A minibinder against an AB hydrolase-1 domain-containing protein

The binder covers a largely hydrophobic surface on an AB hydrolase-1 domain-containing protein from a Candidatus Lokiarchaeota archaeon, made of several strands and their neighbouring helices and loops. Every structure and outcome here is a prediction, and no binding has been measured.

Target sequence: MAEAKERPSIFANIDSELPEEQLSKLFLEAIMEWIEDIEERYIETNGITLHTVIIGEGEPLVLLHGFPDFWYGWKNLVPLIKDKFQLIIPDMRGYNLSDKPEGVENYRIELLIEDIIGLVKELNLKSIFLTGHDWGGVLSWFIAEKYPDKIRKLGIIKI

Starting binder, 74 residues: MLEIIVFFRVNPGEDAEKPRKQAEEMVKALKEELGDKVDVELYEDDGKYPVVVIETDDEDAREIIVKIYFENLL

Folding the sequences together gives this model.
Amino acid sequence: MAEAKERPSIFANIDSELPEEQLSKLFLEAIMEWIEDIEERYIETNGITLHTVIIGEGEPLVLLHGFPDFWYGWKNLVPLIKDKFQLIIPDMRGYNLSDKPEGVENYRIELLIEDIIGLVKELNLKSIFLTGHDWGGVLSWFIAEKYPDKIRKLGIIKI
Amino acid sequence: MLEIIVFFRVNPGEDAEKPRKQAEEMVKALKEELGDKVDVELYEDDGKYPVVVIETDDEDAREIIVKIYFENLL
């Protein structure tokens, strides 16, 4: 059944043998056919560097991907909302083009919270809208709990 | 199944009236567009702030639900 082009999925899954850098560039090229205002940044935060895709104009909305995913999982949502929001879509630590420190101790929830808060600070944002999927949803909840004044509204999406 | 939980948080000392109206508008928009294809519940957690829980088993409704969710964030 060939229905995919008229019913976009908000959660795209990627399974490929290509190196992550090459795969990320292929997906960015695929999106650029209908999205002109894509910015790719490498942002230093909380002692690591996060690869971050920034799309659109408007109120800042941070989108946190789930497991096993990366920024591209939000691909099909982007055309629907990029005219109302500045979408800020990081690869979380350990994923895709972001830093991948060794050792499970470098993946504690407290560190992931500070990654996102530091990202928001580096982008000079006072507060954000925040939406997370699956693990990104769990992280989003903890971010809003620890830094409530920085989160204007919180959405958690679960399949 | 898709589930979205939306927290219409309020700063300490702020009135929840505006967030409550926004949450009610989100519920209304979902019901008007999707009727029985969506289950929507509005809660108030001990009078603190509204929480909207959105659920569907209808895969065709997923994109529309997500669109309405984001449209009603502002």

The binder's first strand pairs with the target strand running from Leu154 to Lys158, while its second helix and tail lie over the adjacent surface. Each mutant is made from the best design so far and compared with it. Replacements always refer to the binder.

1. Problem: Does the Y69P mutant hold onto the target as well as the starting design? Solution: No, it is predicted to hold on far less well. Tyr69, in the binder's second helix, hydrogen-bonds to target Thr131 and the backbone of Gly155, and rests against both. With proline, the binder cannot be placed reliably. Proline lacks the ring's reach and its hydroxyl, and it also disrupts helices, so either problem could be responsible.

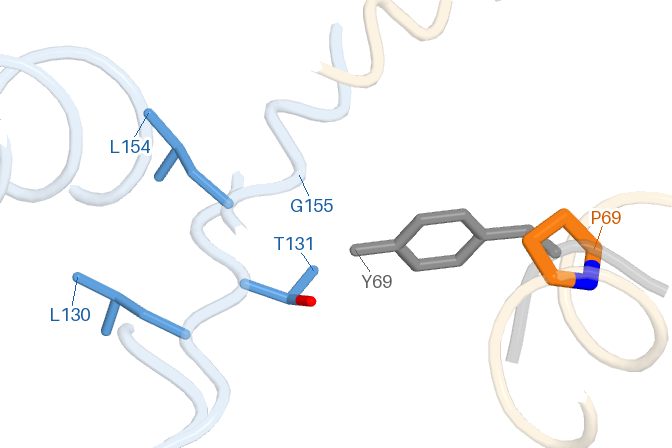
Y69P laid onto the earlier design's pose near target Thr131 and Gly155, with the old side chain gray, the new one orange and target residues blue. Only one of the repeated predictions is pictured each time, with dashes for its possible hydrogen bonds; the discussion ignores those that don't recur across predictions.

2. Problem: Is there any binding penalty from L2R with F70A? Solution: Yes, a large predicted penalty, and the binding position becomes uncertain. Binder Leu2 only grazes the target, but Phe70, in the second helix, sits among target Leu61, Leu63, Leu77, Ile81 and Thr131. Alanine would leave this greasy pocket mostly empty. That is the likelier cause, though the two replacements are not separated here.

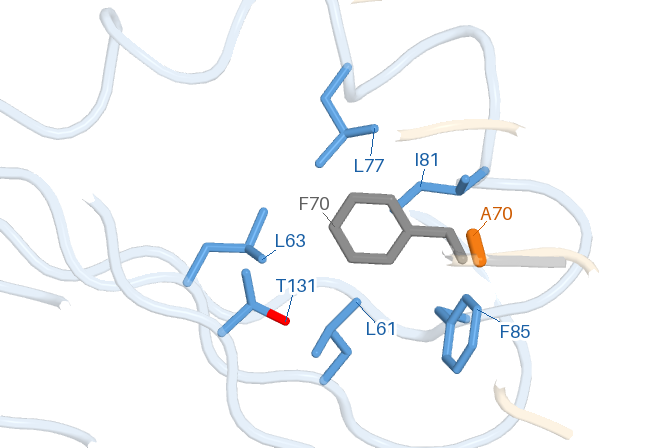
F70A beside target Leu61, Leu63, Leu77, Ile81 and Thr131.

3. Problem: Does F70R make the binder stick better? Solution: No, predicted binding is far worse, and no dependable arrangement emerges. This time binder position 70 changes alone. Arginine is large, but it brings a charge to a site lined with target leucines and isoleucine. The pocket appears to need bulk that is also nonpolar.

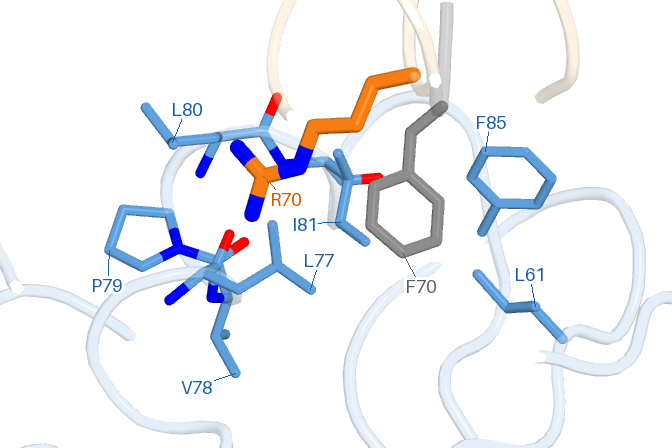
F70R laid onto the earlier design's pose near target Leu61, Leu77, Ile81 and Phe85.

4. Problem: Does the E3Y mutant keep its grip on the target? Solution: No, its predicted grip is weaker, and its placement is doubtful. Glu3, in the binder's first strand, makes a main-chain hydrogen bond with target Lys158. Tyrosine could in principle make the same bond, so this contact does not explain the loss.

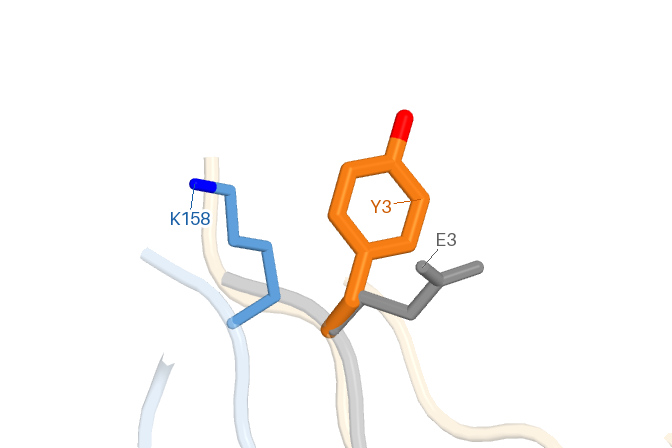
E3Y beside target Lys158.

5. Problem: Do L2D and Y69L together cost any binding? Solution: Yes, the predicted cost is large, with no trustworthy model of the complex. Leucine suits a helix but cannot reproduce the side-chain hydrogen bonding of binder Tyr69 near target Thr131. This hints that tyrosine offers more than helix compatibility, although the new charge at binder position 2 may share the blame.

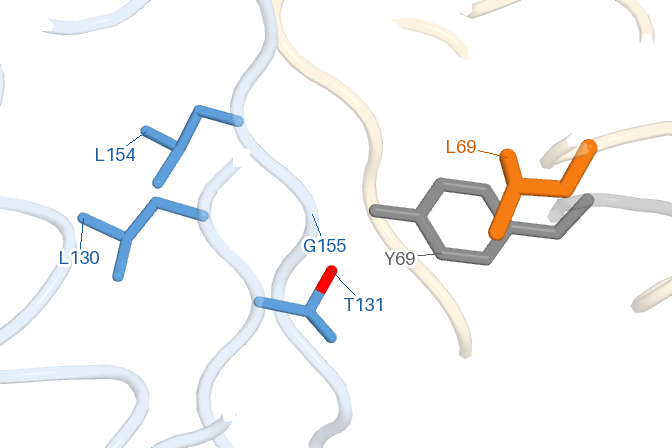
Y69L beside target Leu130, Thr131, Leu154 and Gly155.

6. Problem: Does L74N improve binding? Solution: No, predicted binding stays roughly where it was. Leu74, at the binder's tip, lies against target Glu59, Phe85 and Phe129, whereas asparagine only brushes Phe85, Phe129 and Lys153. Binder Tyr69 also loses its hydrogen bond to target Gly155. Neither that bond nor the terminal packing seems essential. The starting design remains the best design so far.

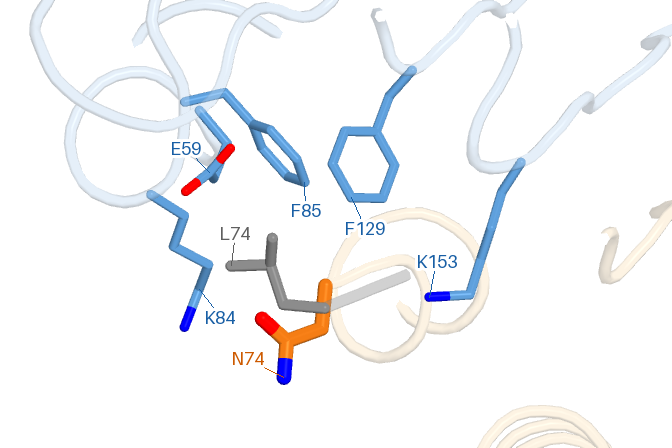
L74N near target Glu59, Phe85, Phe129 and Lys153.

7. Problem: With F8Q and Y69R, does the binder hold on as well as before? Solution: No, it is predicted to hold on far less well, and where it sits is unclear. The mutant gives up two aromatic rings: Phe8, which leans on target Lys153 from the first strand, and Tyr69. Arginine can hydrogen-bond, but its charge may be unwelcome beside target Thr131 and Gly155. Neither replacement can be blamed alone.

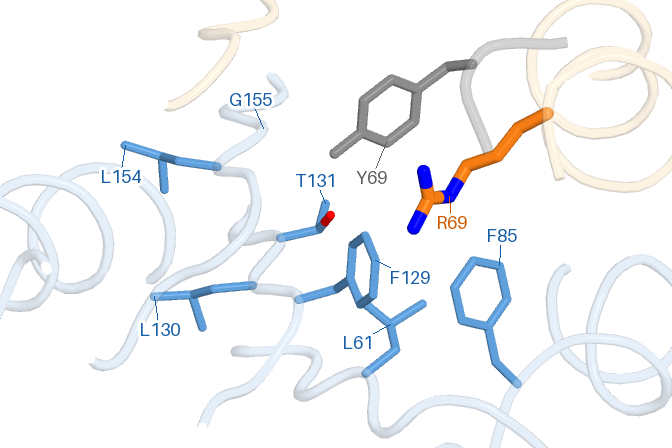
Y69R laid onto the earlier design's pose near target Phe129, Thr131 and Gly155.

8. Problem: Is there a binding penalty from R9M? Solution: None; it brings a large predicted bonus. In the loop after the binder's first strand, Arg9 touches target Ala144 and hydrogen-bonds to its backbone. Methionine instead settles against target Pro148, Ile151 and Arg152, and forms a main-chain hydrogen bond with Arg152. An uncharged residue plausibly fits better beside that arginine, letting the strand pairing extend. R9M is carried forward.

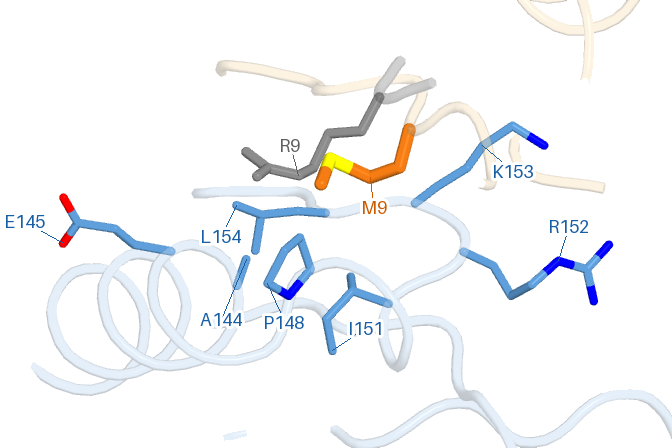
R9M near target Ala144, Pro148, Ile151 and Arg152.

9. Problem: Do E3R and I5P make the binder stick better? Solution: No, they make predicted binding worse. These first-strand positions keep main-chain hydrogen bonds with target Lys158 and Ile156, respectively, and Pro5 adds packing against Ile156. Elsewhere, binder Gln22 loses its hydrogen bond to target Lys153. Proline lacks an amide hydrogen and may strain the strand, while arginine puts a positive charge near target Lys158. Either could hurt.

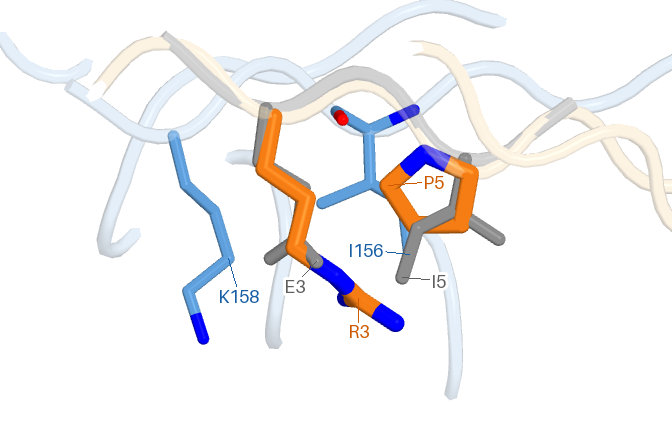
I5P and E3R beside target Ile156 and Lys158.

10. Problem: Does the mutant with L2I and E71D hold on as well as the best design so far? Solution: No, it is predicted to hold on less well. Binder Leu2 now rests on target Ile159, and isoleucine keeps that contact while adding Ile157. In the second helix, Asp71 forms a salt bridge with target Lys84, which Glu71 hardly reaches. These gains do not account for the result. Aspartate's weaker preference for helices is one possible cost.

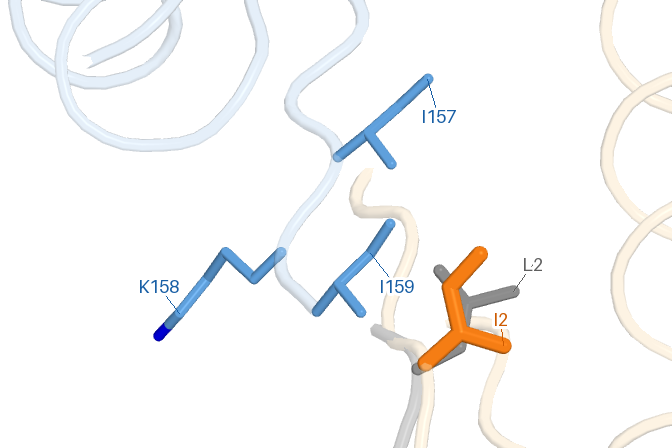
L2I beside target Ile157, Lys158 and Ile159.

11. Problem: Is any binding lost with F7Y and R62E? Solution: None; the pair is a predicted bonus. Tyr7, in the binder's first strand, preserves the phenylalanine's packing on target Trp141 and Leu154 and the main-chain bond with Leu154, but loses Ile156. In the second helix, Arg62 skims target Ile159, while Glu62 skims Ile10. Binder Phe70 loses contact with target Leu77. The charge reversal may help the helix settle, but the contacts offer no clear explanation. Both replacements are carried forward.

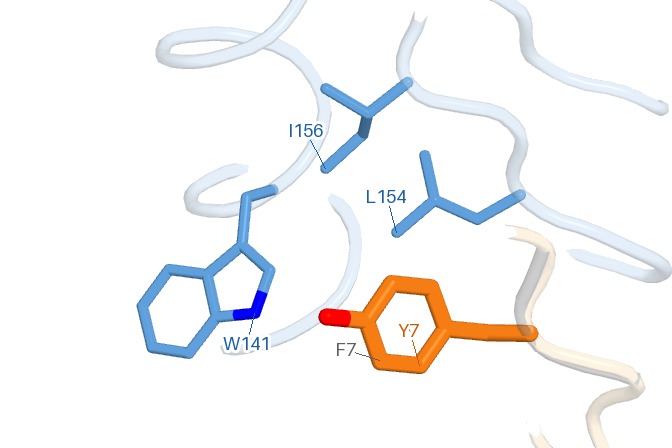
F7Y beside target Trp141, Leu154 and Ile156.

12. Problem: Does I4T strengthen binding? Solution: No, it weakens predicted binding. Ile4, in the binder's first strand, presses against target Ile157, while threonine makes only glancing contact with Ile156 and Ile157. Binder Met9 also loses its main-chain bond with target Arg152, although the second helix and tail gain some packing. Threonine suits strands, so the likely trouble is its smaller, more polar side chain.

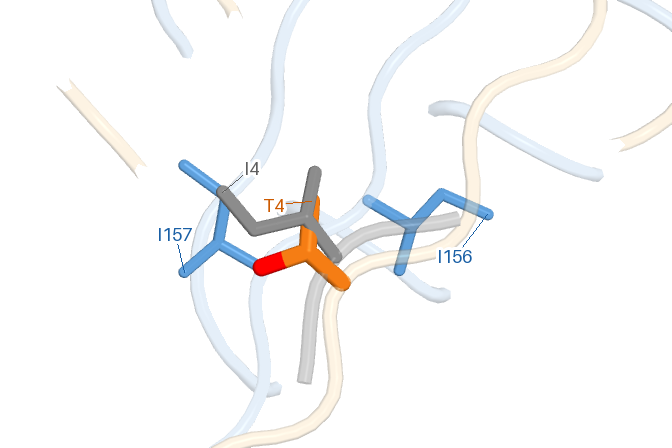
I4T beside target Ile156 and Ile157.

13. Problem: Does the binder hold on as firmly with Y7A and L73V? Solution: No, its predicted hold is far weaker. Binder Ala7 stays paired with target Leu154 but cannot reach Trp141. In the tail, Val73 keeps leucine's contacts with target Phe129 and Lys153 but loses Phe85 and the backbone hydrogen bond to Lys153. The bond between binder Met9 and target Arg152 goes too. Shrinking both side chains probably loosens the fit, though their shares are unknown.

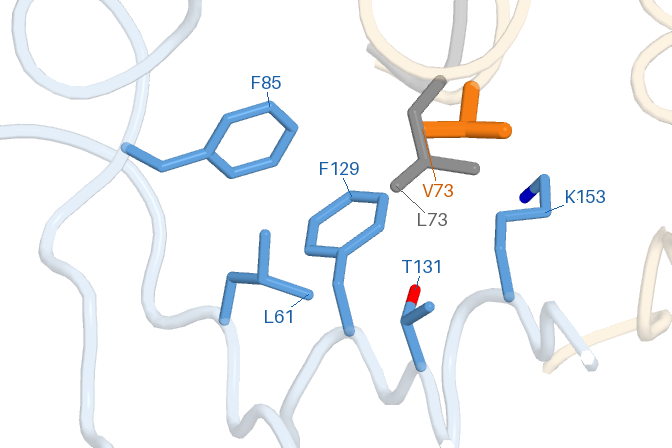
L73V near target Phe85, Phe129 and Lys153.

14. Problem: Is there a penalty from Y7F with M9N? Solution: None is predicted, and no bonus either. Binder Phe7 makes the same contacts as tyrosine, suggesting that the ring matters more than the hydroxyl. Binder Asn9 trades packing on target Pro148 and Ile151 for hydrogen bonds to their backbones, and keeps the main-chain bond with Arg152. A neutral polar residue thus seems workable here, at least alongside Phe7. The best design so far keeps Tyr7 and Met9.

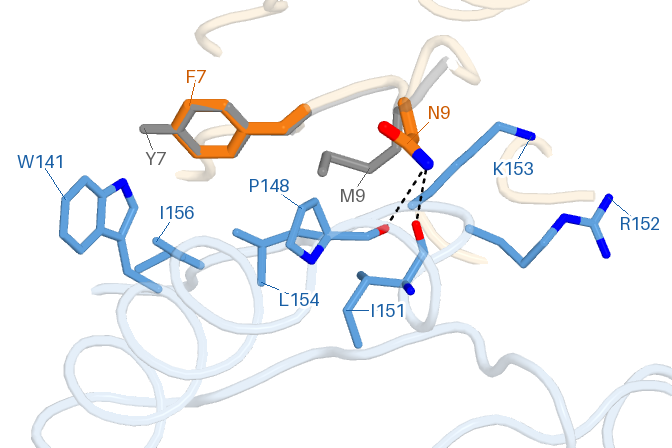
M9N and Y7F near target Trp141, Pro148, Ile151, Arg152 and Leu154.

15. Problem: Do P19I and V66I help the binder stick? Solution: Yes, they improve predicted binding. In the second helix, Val66 touches target Ile10 and Leu77, while the larger isoleucine lies against Pro8, Ile10 and Phe11. Binder Phe70 regains target Leu77, and binder Asn11 gains a hydrogen bond to the backbone of target Pro148. Position 19 has no lasting target contact before or after, but removing proline may steady the first helix. Either replacement could supply the gain, and both are carried forward.

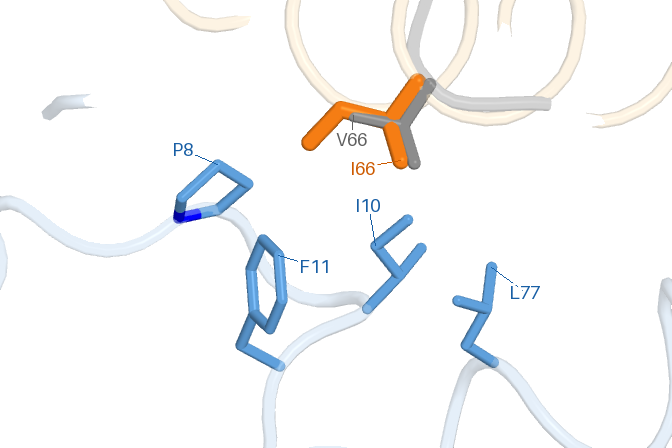
V66I near target Pro8, Ile10, Phe11 and Leu77.

16. Problem: Does the mutant with E3Q and L73F hold on as well as before? Solution: No, it is predicted to hold on less well. Binder Gln3 keeps the main-chain bond with target Lys158. Binder Phe73 retains leucine's contacts and adds target Leu61, Leu130, Leu154 and Gly155, yet binder Met9 loses its bond with target Arg152. The larger ring may nudge the binder out of place, or losing glutamate's charge may matter. More contact does not guarantee a better design.

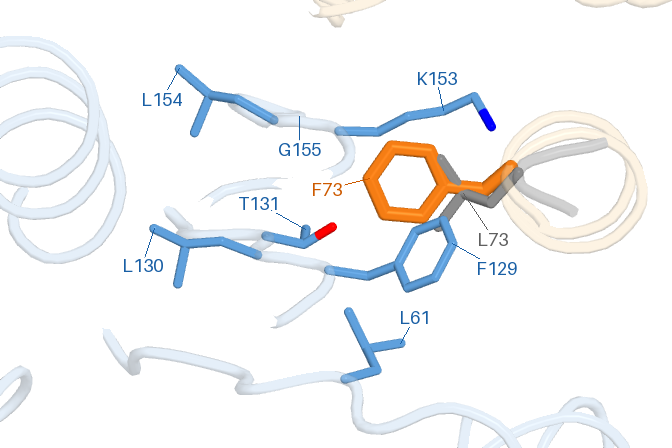
L73F among target Leu61, Phe129, Leu130, Lys153, Leu154 and Gly155.

The best design overall comes from mutant 15 and carries F7Y, R9M, P19I, R62E and V66I. It is predicted to bind far better than the starting design, with a confidently modelled interface.

Final binder: MLEIIVYFMVNPGEDAEKIRKQAEEMVKALKEELGDKVDVELYEDDGKYPVVVIETDDEDAEEIIIKIYFENLL

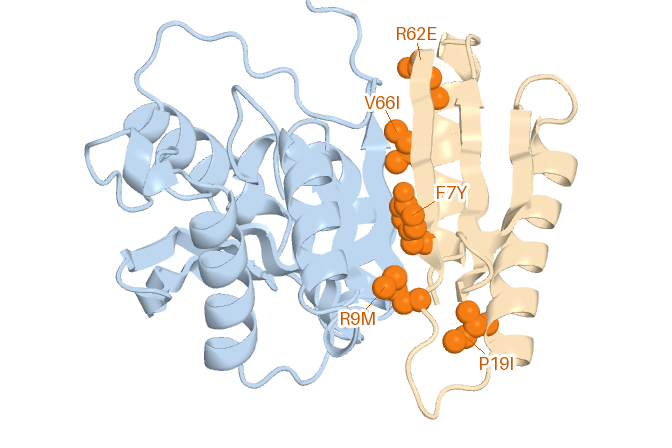
The whole final complex, with the target pale blue, the binder pale orange and side chains that differ from the start as orange spheres.

What does this target want from a binder? The predictions favor a strand paired through binder positions 3, 5, 7 and 9 with target Lys158, Ile156, Leu154 and Arg152. Along it, they favor hydrophobic Ile4 against target Ile157, an aromatic ring at position 7 against target Trp141, and an uncharged residue at position 9, with methionine the clearest gain.

In the second helix, they favor Tyr69 hydrogen-bonded to target Thr131 and Phe70 filling the hydrophobic pocket. Ile66 against the target's N-terminal loop, Glu62 and Ile19 are also favored, though each gain comes as part of a pair. Leucine appears the right size at binder position 73, while position 74 tolerates asparagine.

The predictions argue against proline at binder position 69, arginine at 70 and threonine at 4. More tentatively, they discourage replacing Glu3, putting proline in the paired strand, or shrinking the side chains at 7, 70 and 73.